# Substitutions in a minibinder against cobalt-precorrin 5A hydrolase

The starting design is a 65-residue minibinder that lays a four-stranded sheet against cobalt-precorrin 5A hydrolase from Pseudomonas. Every structure and every effect on binding described here is predicted by computation, not measured.

Target sequence: MSDAGNRPILVIGLGCQRGCPASVLQGLIEVCLLEHGLSVRDISALASIDSKSNEAGLLELAEHMRLPLMFFSADELKIVESQLSHRSATAFAHTGCHGVAESAALVMVSRLSNGSSSLLIERRKSSCATFALATGIAA

Starting binder: PRYNVLISAMVKDKNGEQLVQAFTPLREPDEQDETYPAYLVYRDENGKSRLVKFEIPREELERLQ

Here is the predicted structure of the unmutated complex.
Amino acid sequence: MSDAGNRPILVIGLGCQRGCPASVLQGLIEVCLLEHGLSVRDISALASIDSKSNEAGLLELAEHMRLPLMFFSADELKIVESQLSHRSATAFAHTGCHGVAESAALVMVSRLSNGSSSLLIERRKSSCATFALATGIAA
Amino acid sequence: PRYNVLISAMVKDKNGEQLVQAFTPLREPDEQDETYPAYLVYRDENGKSRLVKFEIPREELERLQ
Repeated sequence: MSDAGNRPILVIGLGCQRGCPASVLQGLIEVCLLEHGLSVRDISALASIDSKSNEAGLLELAEHMRLPLMFFSADELKIVESQLSHRSATAFAHTGCHGVAESAALVMVSRLSNGSSSLLIERRKSSCATFALATGIAA
Repeated sequence: PRYNVLISAMVKDKNGEQLVQAFTPLREPDEQDETYPAYLVYRDENGKSRLVKFEIPREELERLQ
């Protein structure tokens, strides 16, 4: 363990349908991280869109994982629209954002790094949830 | 890096409920550090997300632990 404070910032961005349980969110996270050789212990924070700020599943997940959770407005998420791997007209119609999971992850990394961010794991979907992972270097 | 969440609370204001969190790096302070970084996350009166970095004096950090 020779990470003299240079470990990357890793932020999971999440989208979900109304009422998505924390267990579904956690399961999606675990599968995606395992497939990429990552552990929940590597994760710096969670992020989503402010229209989901009252979703019990997201709030319970963040508390269970003991991770910071930040919500962003659609306007804030538009800043990184050019970095998205996919643009979803359906997501835009519902939220004002073409890719909530990817956008939220990218924006939060930028806020924590005070700099640039990039996608490490592109959007992954399950029945009621979406996942993405973004990375950057802590300032 | 991994962060340690120091405060996580649902707070009511004039615009409804919001999640307010404070967190700090999950690492030990260097003996030479006079301060230690921390972050506060909240939404302002206009609904805009704020992430504020501030420094905690070393002696205050010991009280939080």

The middle of the interface is mostly hydrophobic. Binder Tyr3, Val5, Gln21 and Phe23 gather around target Pro68, while binder Leu19 rests on target Leu69. Binder Val41 and Leu51 cover target Met70, and the binder's Tyr3, Phe23 and Leu51 also reach Leu112 on a target helix.

Hydrogen bonds flank this patch. On one side, binder Pro1 and Arg2 hold target Ser44 and the backbone of Val40 and Met65. On the other, binder Ser49 engages target Phe71, Glu76 and Arg111, and binder Arg43 forms a salt bridge with target Asp50.

Each variant is made from the best design so far, the incumbent, and compared with it.

## Leucine 19 to tyrosine, lysine 48 to arginine

This pair is predicted to impair binding and is dropped. Binder Leu19, on strand 2, sits against target Leu69, whereas binder Lys48, on strand 4, only grazes target Glu76. The variant cannot be placed reliably, so its contacts are unknown. Tyrosine may be too bulky for the leucine's place, but either substitution could be responsible.

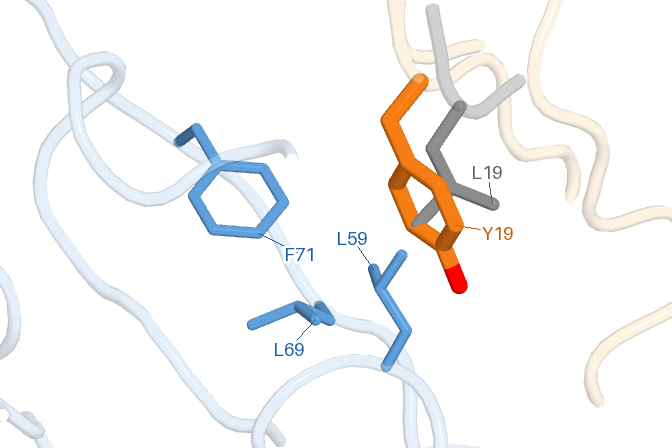
Leucine 19 to tyrosine near target Leu59, Leu69 and Phe71, with the old side chain gray, the new one orange and target residues blue. In every panel, a dashed line is a polar contact in that particular model; the description keeps to bonds found in a majority of the models.

## Arginine 2 to methionine, leucine 51 to isoleucine

Predicted affinity falls, and the starting design stays. In the binder's N-terminal loop, Arg2 donates hydrogen bonds to the target backbone at Val40 and Met65, which a methionine side chain cannot do. On strand 4, isoleucine branches closer to the backbone than Leu51 and may fit target Met70 and Leu112 less well. Both explanations are inferences, since the variant has no dependable pose.

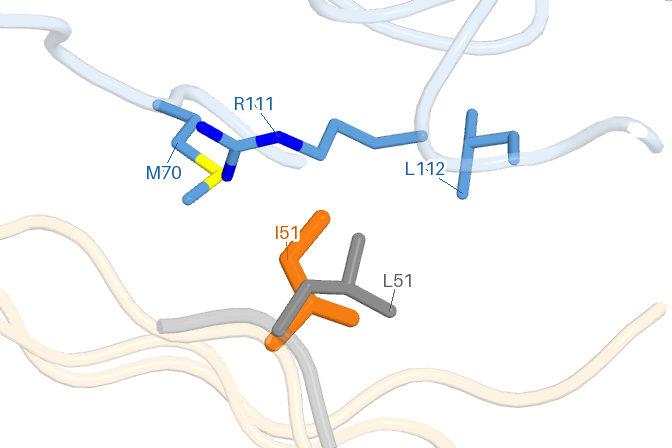
Leucine 51 to isoleucine, with target Met70, Arg111 and Leu112.

## Leucine 19 to valine, serine 49 to leucine

The variant is predicted to bind much more weakly and is discarded. Binder Ser49, on strand 4, lies against target Phe72 and uses its hydroxyl to bond to target Glu76 and the Phe71 backbone. Leucine has no hydroxyl and needs more room, while valine at binder position 19 has less reach toward target Leu69. The modelled complex is too uncertain to show which matters more.

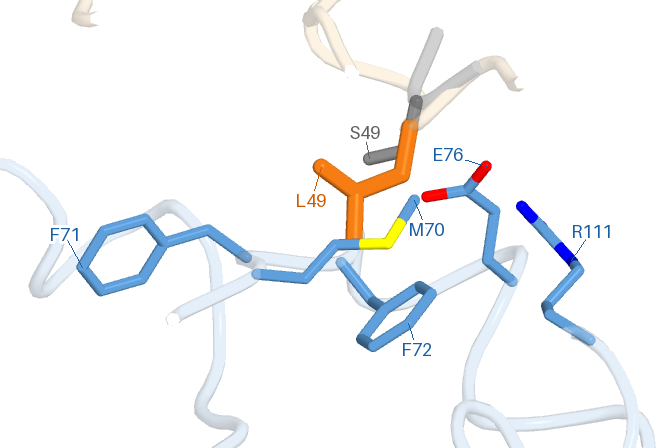
Serine 49 to leucine, laid onto the earlier design's pose, with target Met70, Phe71, Phe72, Glu76 and Arg111.

## Proline 1 to methionine

This substitution is predicted to be harmless, but brings no gain and is not kept. Like proline, binder Met1 touches target Ala138 and bonds through its backbone to target Ser44. It trades contact with target Ile9 for a backbone-to-backbone hydrogen bond with target Pro8. Elsewhere, binder Tyr39 reaches target Leu112, and binder Ser49 loses its backbone bond to target Arg111. The exchanges appear to cancel.

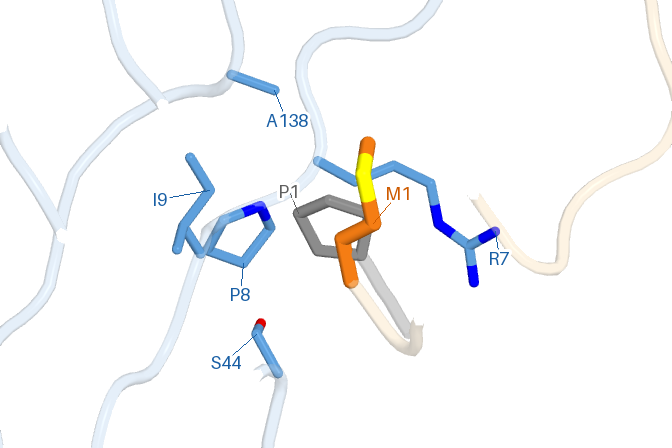
Proline 1 to methionine, with target Arg7, Pro8, Ile9, Ser44 and Ala138.

## Arginine 2 to proline, valine 5 to arginine

Together these are predicted to be harmful, so neither is kept. Proline cannot reproduce the hydrogen bonds from binder Arg2 to the target backbone. On strand 1, a long, charged side chain replaces the compact Val5 that rests on target Leu67 and Pro68. Either could disturb the fit, though no trustworthy pose emerges to confirm it.

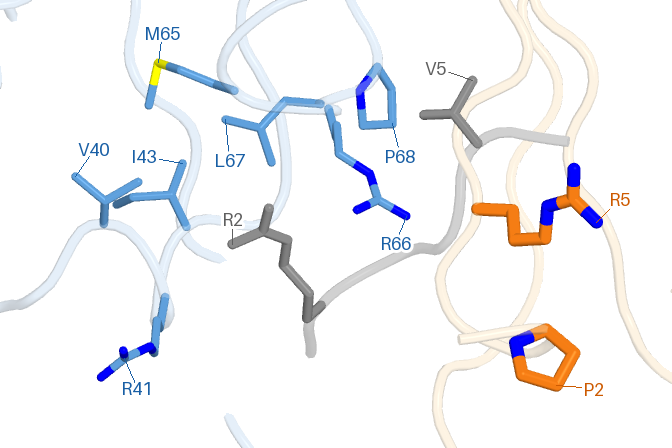
Arginine 2 to proline and valine 5 to arginine, laid onto the earlier design's pose, with target residues including Val40, Met65, Leu67 and Pro68.

## Phenylalanine 23 to tyrosine, valine 41 to leucine

Predicted affinity falls sharply, and the incumbent stands. Binder Phe23, on strand 2, contacts target Pro68 and Leu112, and binder Val41, on strand 3, contacts target Met70. The substitutions look conservative, but both add bulk and one brings a hydroxyl to a nonpolar surface. The patch may have little spare room, although the variant's placement is too doubtful to tell.

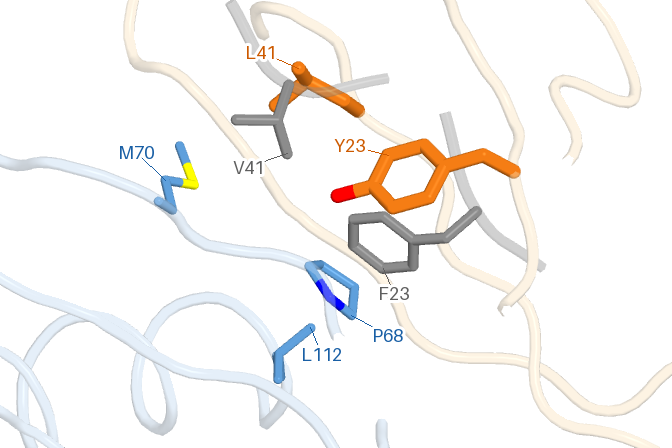
Phenylalanine 23 to tyrosine and valine 41 to leucine, with target Pro68, Met70 and Leu112.

## Arginine 2 to phenylalanine

On its own, this substitution is predicted to impair binding, and it is dropped. Phenylalanine might replace binder Arg2's packing on target Leu67, but not its hydrogen bonds to the target backbone. Again the new contacts are uncertain. Methionine, proline and phenylalanine all lack side-chain donors, which suggests a shared cause, though only this variant isolates position 2.

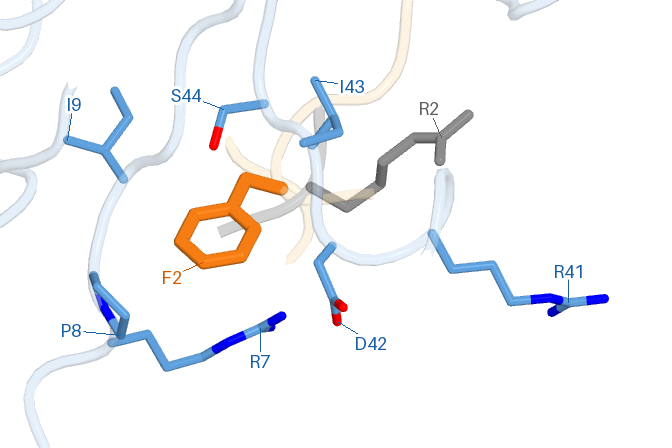
Arginine 2 to phenylalanine, with target residues including Arg7, Ile9, Arg41 and Ser44.

## Leucine 26 to glutamate

Predicted affinity rises greatly, and this variant becomes the incumbent. Leu26 sits in a binder loop without any lasting target contact, and Glu26 just brushes target Arg41. Replacing an unused hydrophobic group with a negative charge near an arginine plausibly improves the electrostatic match. So light a contact does not fully explain the size of the gain.

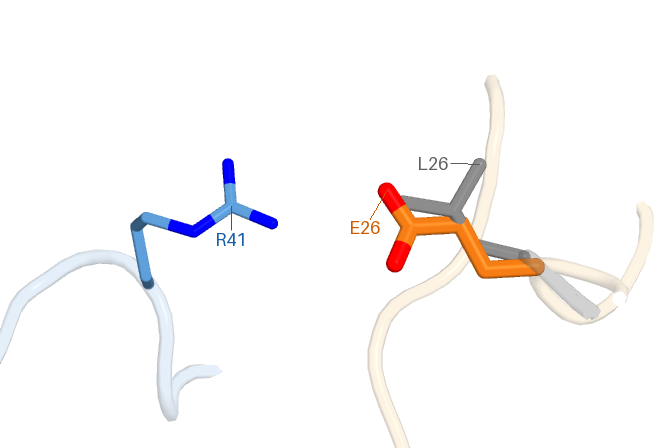
Leucine 26 to glutamate, with target Arg41.

## Arginine 27 to proline, valine 41 to serine

The pair is predicted to improve binding, and both substitutions join Glu26 in the incumbent. Neither residue at binder position 27 holds onto the target, and binder Ser41 touches target Met70 as valine does, so the contacts offer little explanation. Proline might stiffen the loop, or losing a positive charge beside Glu26 might help. The smaller residue at 41 could also contribute.

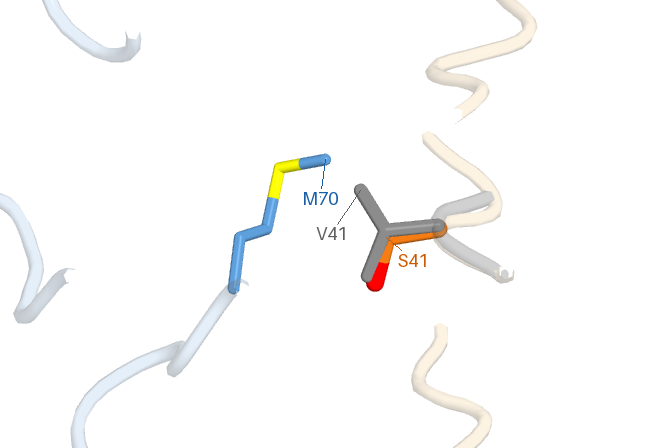
Valine 41 to serine, with target Met70.

## Glutamine 21 to glutamate

Predicted affinity hardly moves, so glutamine stays. On binder strand 2, either side chain hydrogen-bonds to the backbone of target Leu69, consistent with both offering an oxygen acceptor. Nearby, binder Pro1 shifts from target Ala138 to Arg7, binder Arg2 picks up target Leu67, and the backbone of binder Glu26 bonds to target Arg7, without net benefit.

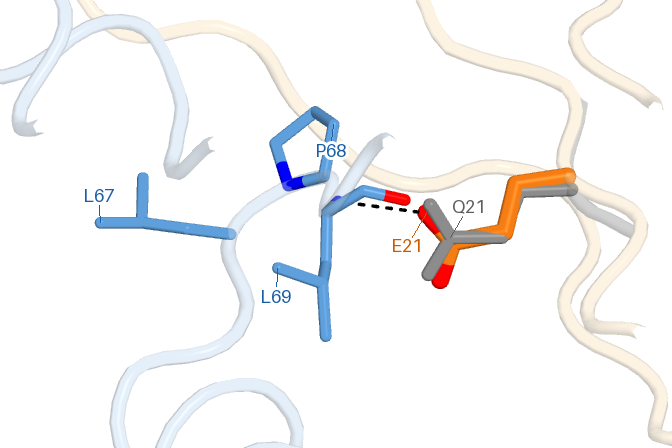
Glutamine 21 to glutamate, with target Leu67, Pro68 and Leu69.

## Glutamate 17 to aspartate, glutamate 28 to histidine

These are predicted to be harmless but no better, and are not carried forward. Either acid at binder position 17, on strand 2, only skims target Asn54. In the binder loop, Glu28 touches target Ala4 and bonds to the Gly5 backbone, whereas His28 gives up that bond and lies against target Ala4 and Arg7. Binder Pro1, Arg2 and Glu26 shift as in the previous variant.

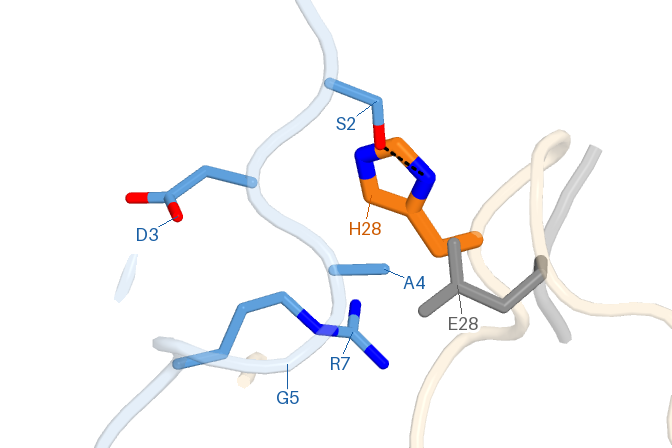
Glutamate 28 to histidine, with target Ser2, Asp3, Ala4, Gly5 and Arg7.

## Glutamate 28 to proline, proline 57 to serine

The variant is predicted to bind about as tightly as the incumbent, which stays. Binder Pro28 loses the glutamate's contacts with target Ala4 and Gly5, and binder position 57, on strand 4, has no persistent contact either way. This suggests that Glu28's hold on the target's N-terminal segment contributes little.

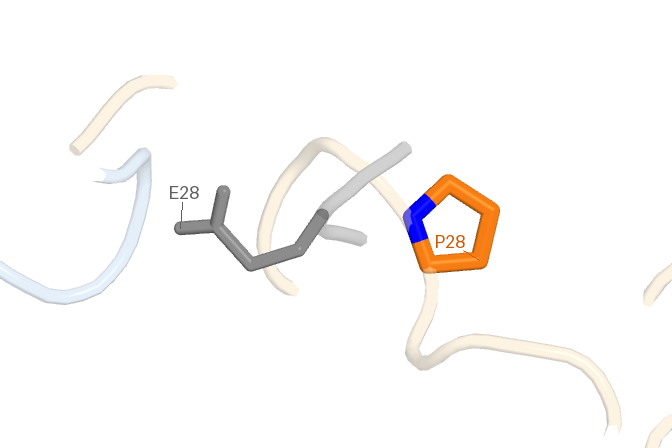
Glutamate 28 to proline, with the old binder laid onto the new pose and no target residue close enough to draw.

## Glutamate 17 to valine, aspartate 33 to lysine

This combination is predicted to bind more tightly and becomes the incumbent. Binder Val17 still only grazes target Asn54, and binder loop position 33 stays out of steady contact. Binder Pro1 moves from target Ala138 to Arg7, binder Arg2 gains target Leu67, and the binder Glu26 backbone bonds to target Arg7.

Those same shifts occur in neutral variants, so they are a poor explanation. Valine's preference for strands or the binder's less negative charge may matter, but neither substitution can be credited alone.

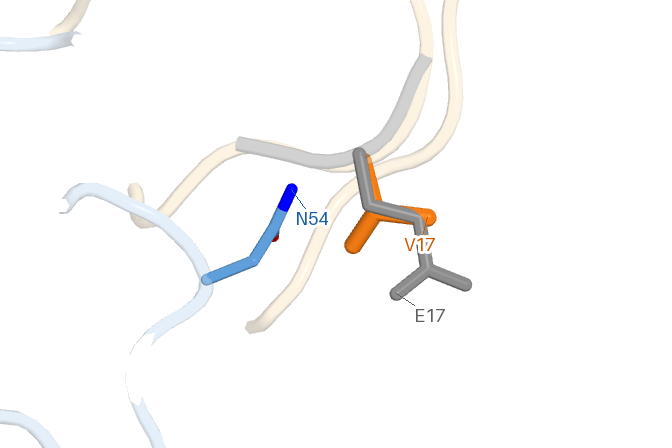
Glutamate 17 to valine, with target Asn54.

## Proline 29 to leucine, glycine 47 to serine

The pair is predicted to be very harmful and is discarded. Binder loop position 29 has no lasting contact before or after. On strand 4, Gly47's faint contact with target Glu76 gives way to Ser47 brushing target Asp50 and Ser73.

The clearer changes are indirect. Target Arg7 loses its hydrogen bond to the binder Glu26 backbone and its packing with binder Glu28, although binder Arg2 does escape the like charge of target Arg41. Pro29 may help shape the loop, but the serine cannot be excluded as a cause.

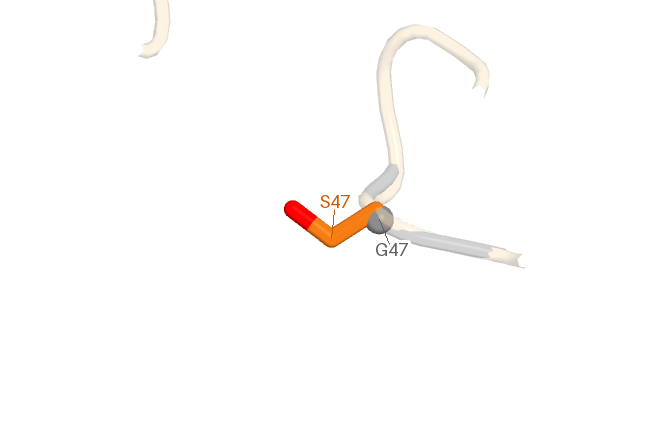
Glycine 47 to serine, with no target residue close enough to draw.

## Tyrosine 39 to methionine, glycine 47 to arginine

Predicted binding is essentially unchanged, and neither substitution is kept. On binder strand 3, Met39 covers target Leu112 as tyrosine does, so a ring seems optional. Binder Arg47 finds no stable partner. Binder Pro1 and Glu26 let go of target Arg7, and binder Arg2 of target Leu67, at no evident cost.

Glycine is apparently not essential at 47, which points tentatively to position 29 in the previous variant. The Glu26 backbone bond lost in both is unlikely to explain that drop alone.

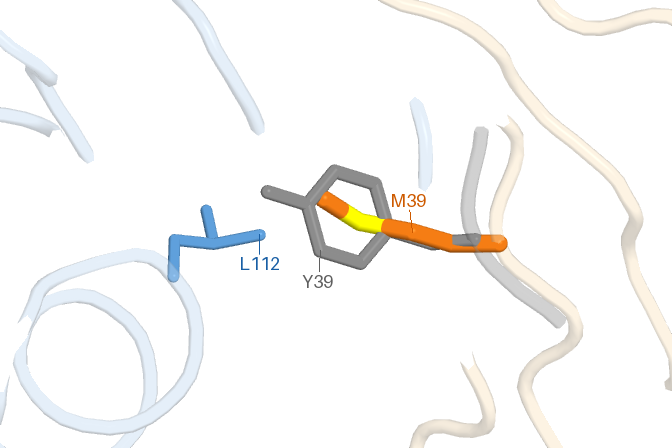
Tyrosine 39 to methionine, with target Leu112.

## Leucine 51 to glutamine

Predicted affinity falls, so leucine stays. Binder Leu51 spans target Met70, Arg111 and Leu112, and glutamine gives up Leu112. Binder Ser49 also loses its bond to the target Phe71 backbone. New hydrogen bonds from binder Ser49 to target Arg111, and between the backbones of binder Tyr3 and target Ser44, do not compensate. A polar amide probably pays a price for shedding water against this largely hydrophobic surface.

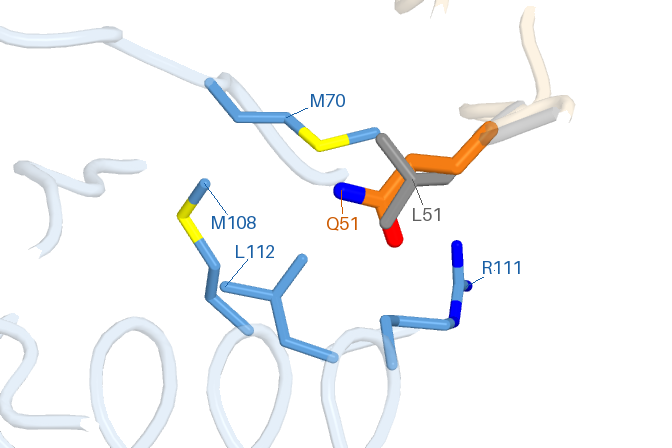
Leucine 51 to glutamine, with target Met70, Met108, Arg111 and Leu112.

## Methionine 10 to histidine, valine 17 to asparagine

These are predicted to impair binding severely and are dropped. Binder Met10, on strand 1, lightly touches target Leu59, as binder Val17 does target Asn54, and neither replacement keeps its contact. Such small losses do not explain the outcome. Both new residues are more polar, and asparagine is a poor strand former, so the binder's own sheet may be affected.

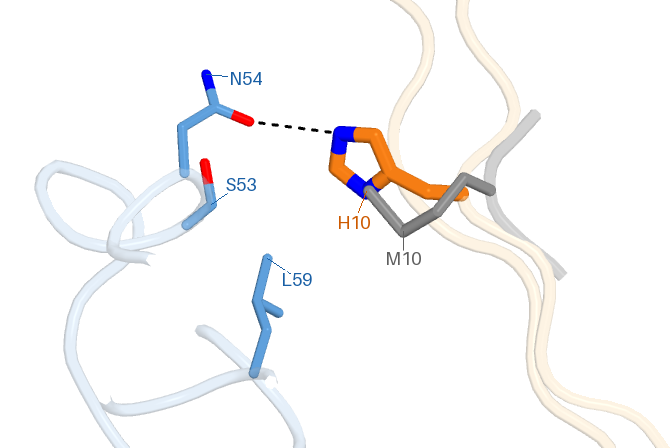
Methionine 10 to histidine, with target Ser53, Asn54 and Leu59.

## Proline 1 to methionine, methionine 10 to leucine

Predicted affinity holds level, and the incumbent remains. Binder Met1 keeps target Arg7 and Ser44, loses Ile9, and pairs its backbone with those of target Pro8 and Asp42. As before, extra backbone bonding here brings no evident gain. Binder Leu10 skims target Leu59 as methionine does, suggesting that another hydrophobic residue can serve at that position.

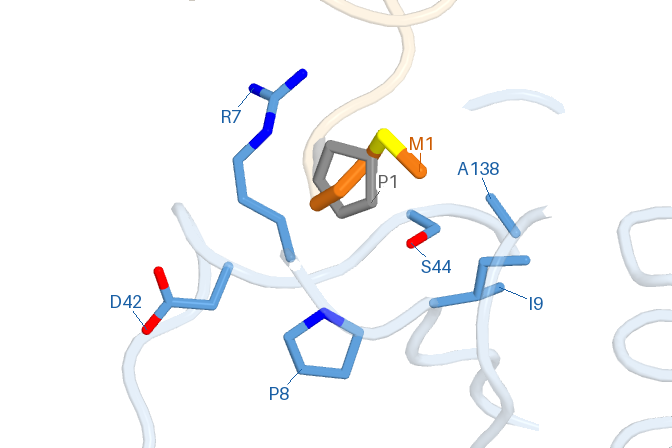
Proline 1 to methionine, with target Arg7, Pro8, Ile9, Asp42, Ser44 and Ala138.

## Tyrosine 3 to isoleucine, phenylalanine 23 to isoleucine

The variant is predicted to bind far more weakly and is not kept. On binder strand 1, Ile3 retains the tyrosine's partners, target Ser44, Pro68 and Leu112. Binder Ile23 keeps target Pro68 but no longer reaches Leu112. Binder Glu26 loses the salt bridge it makes with target Arg41 in the incumbent, and binder Arg2 moves off target Arg41 and Leu67.

A new bond from binder Arg43 to the target Phe71 backbone does not make up for this. The aromatic rings probably fill the patch better, though their separate contributions are unresolved.

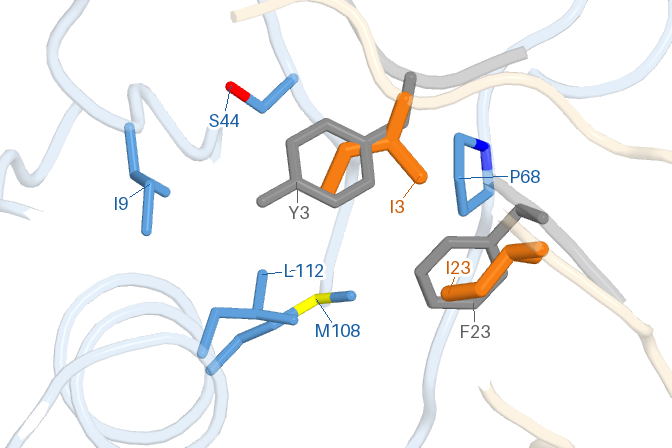
Tyrosine 3 to isoleucine and phenylalanine 23 to isoleucine, with target Ile9, Ser44, Pro68, Met108 and Leu112.

## The resulting design and what the target wants

The best design carries glutamate 17 to valine, leucine 26 to glutamate, arginine 27 to proline, aspartate 33 to lysine and valine 41 to serine. It is predicted to bind far more tightly than the start, with a confidently modelled interface.

Final binder: PRYNVLISAMVKDKNGVQLVQAFTPEPEPDEQKETYPAYLSYRDENGKSRLVKFEIPREELERLQ

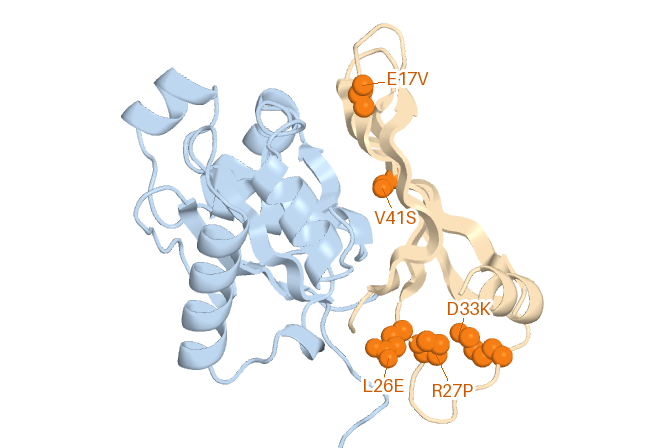
The final complex, with the target pale blue, the binder pale orange and side chains that differ from the start as orange spheres.

The predictions favor a sheet that covers target Leu67 through Met70 and Leu112 with closely fitting, mostly hydrophobic side chains. On the binder, that means Tyr3, Val5, Leu19, Phe23 and Leu51, with tyrosine or methionine at 39 and a small residue at 41. Of these, only Leu51 is tested alone.

Around that patch, they favor hydrogen bonds to the target backbone from binder Arg2, Ser49 and either glutamine or glutamate at 21. The clearest gain comes from glutamate at binder position 26, which ends up in a salt bridge with target Arg41. Binder Glu28 pairs with target Arg7, but it appears replaceable, as does binder Pro1. At the binder's margin, methionine or leucine at 10, valine at 17 and proline at 29 are worth retaining, though the evidence comes from paired substitutions.

The predictions argue against a nonpolar residue at binder position 2 or a polar amide at 51. Less directly, they also disfavor replacing the rings at 3 and 23 together, adding bulk at 23 and 41 together, and exchanging the small hydroxyl side chain at 49 for a larger hydrophobic one.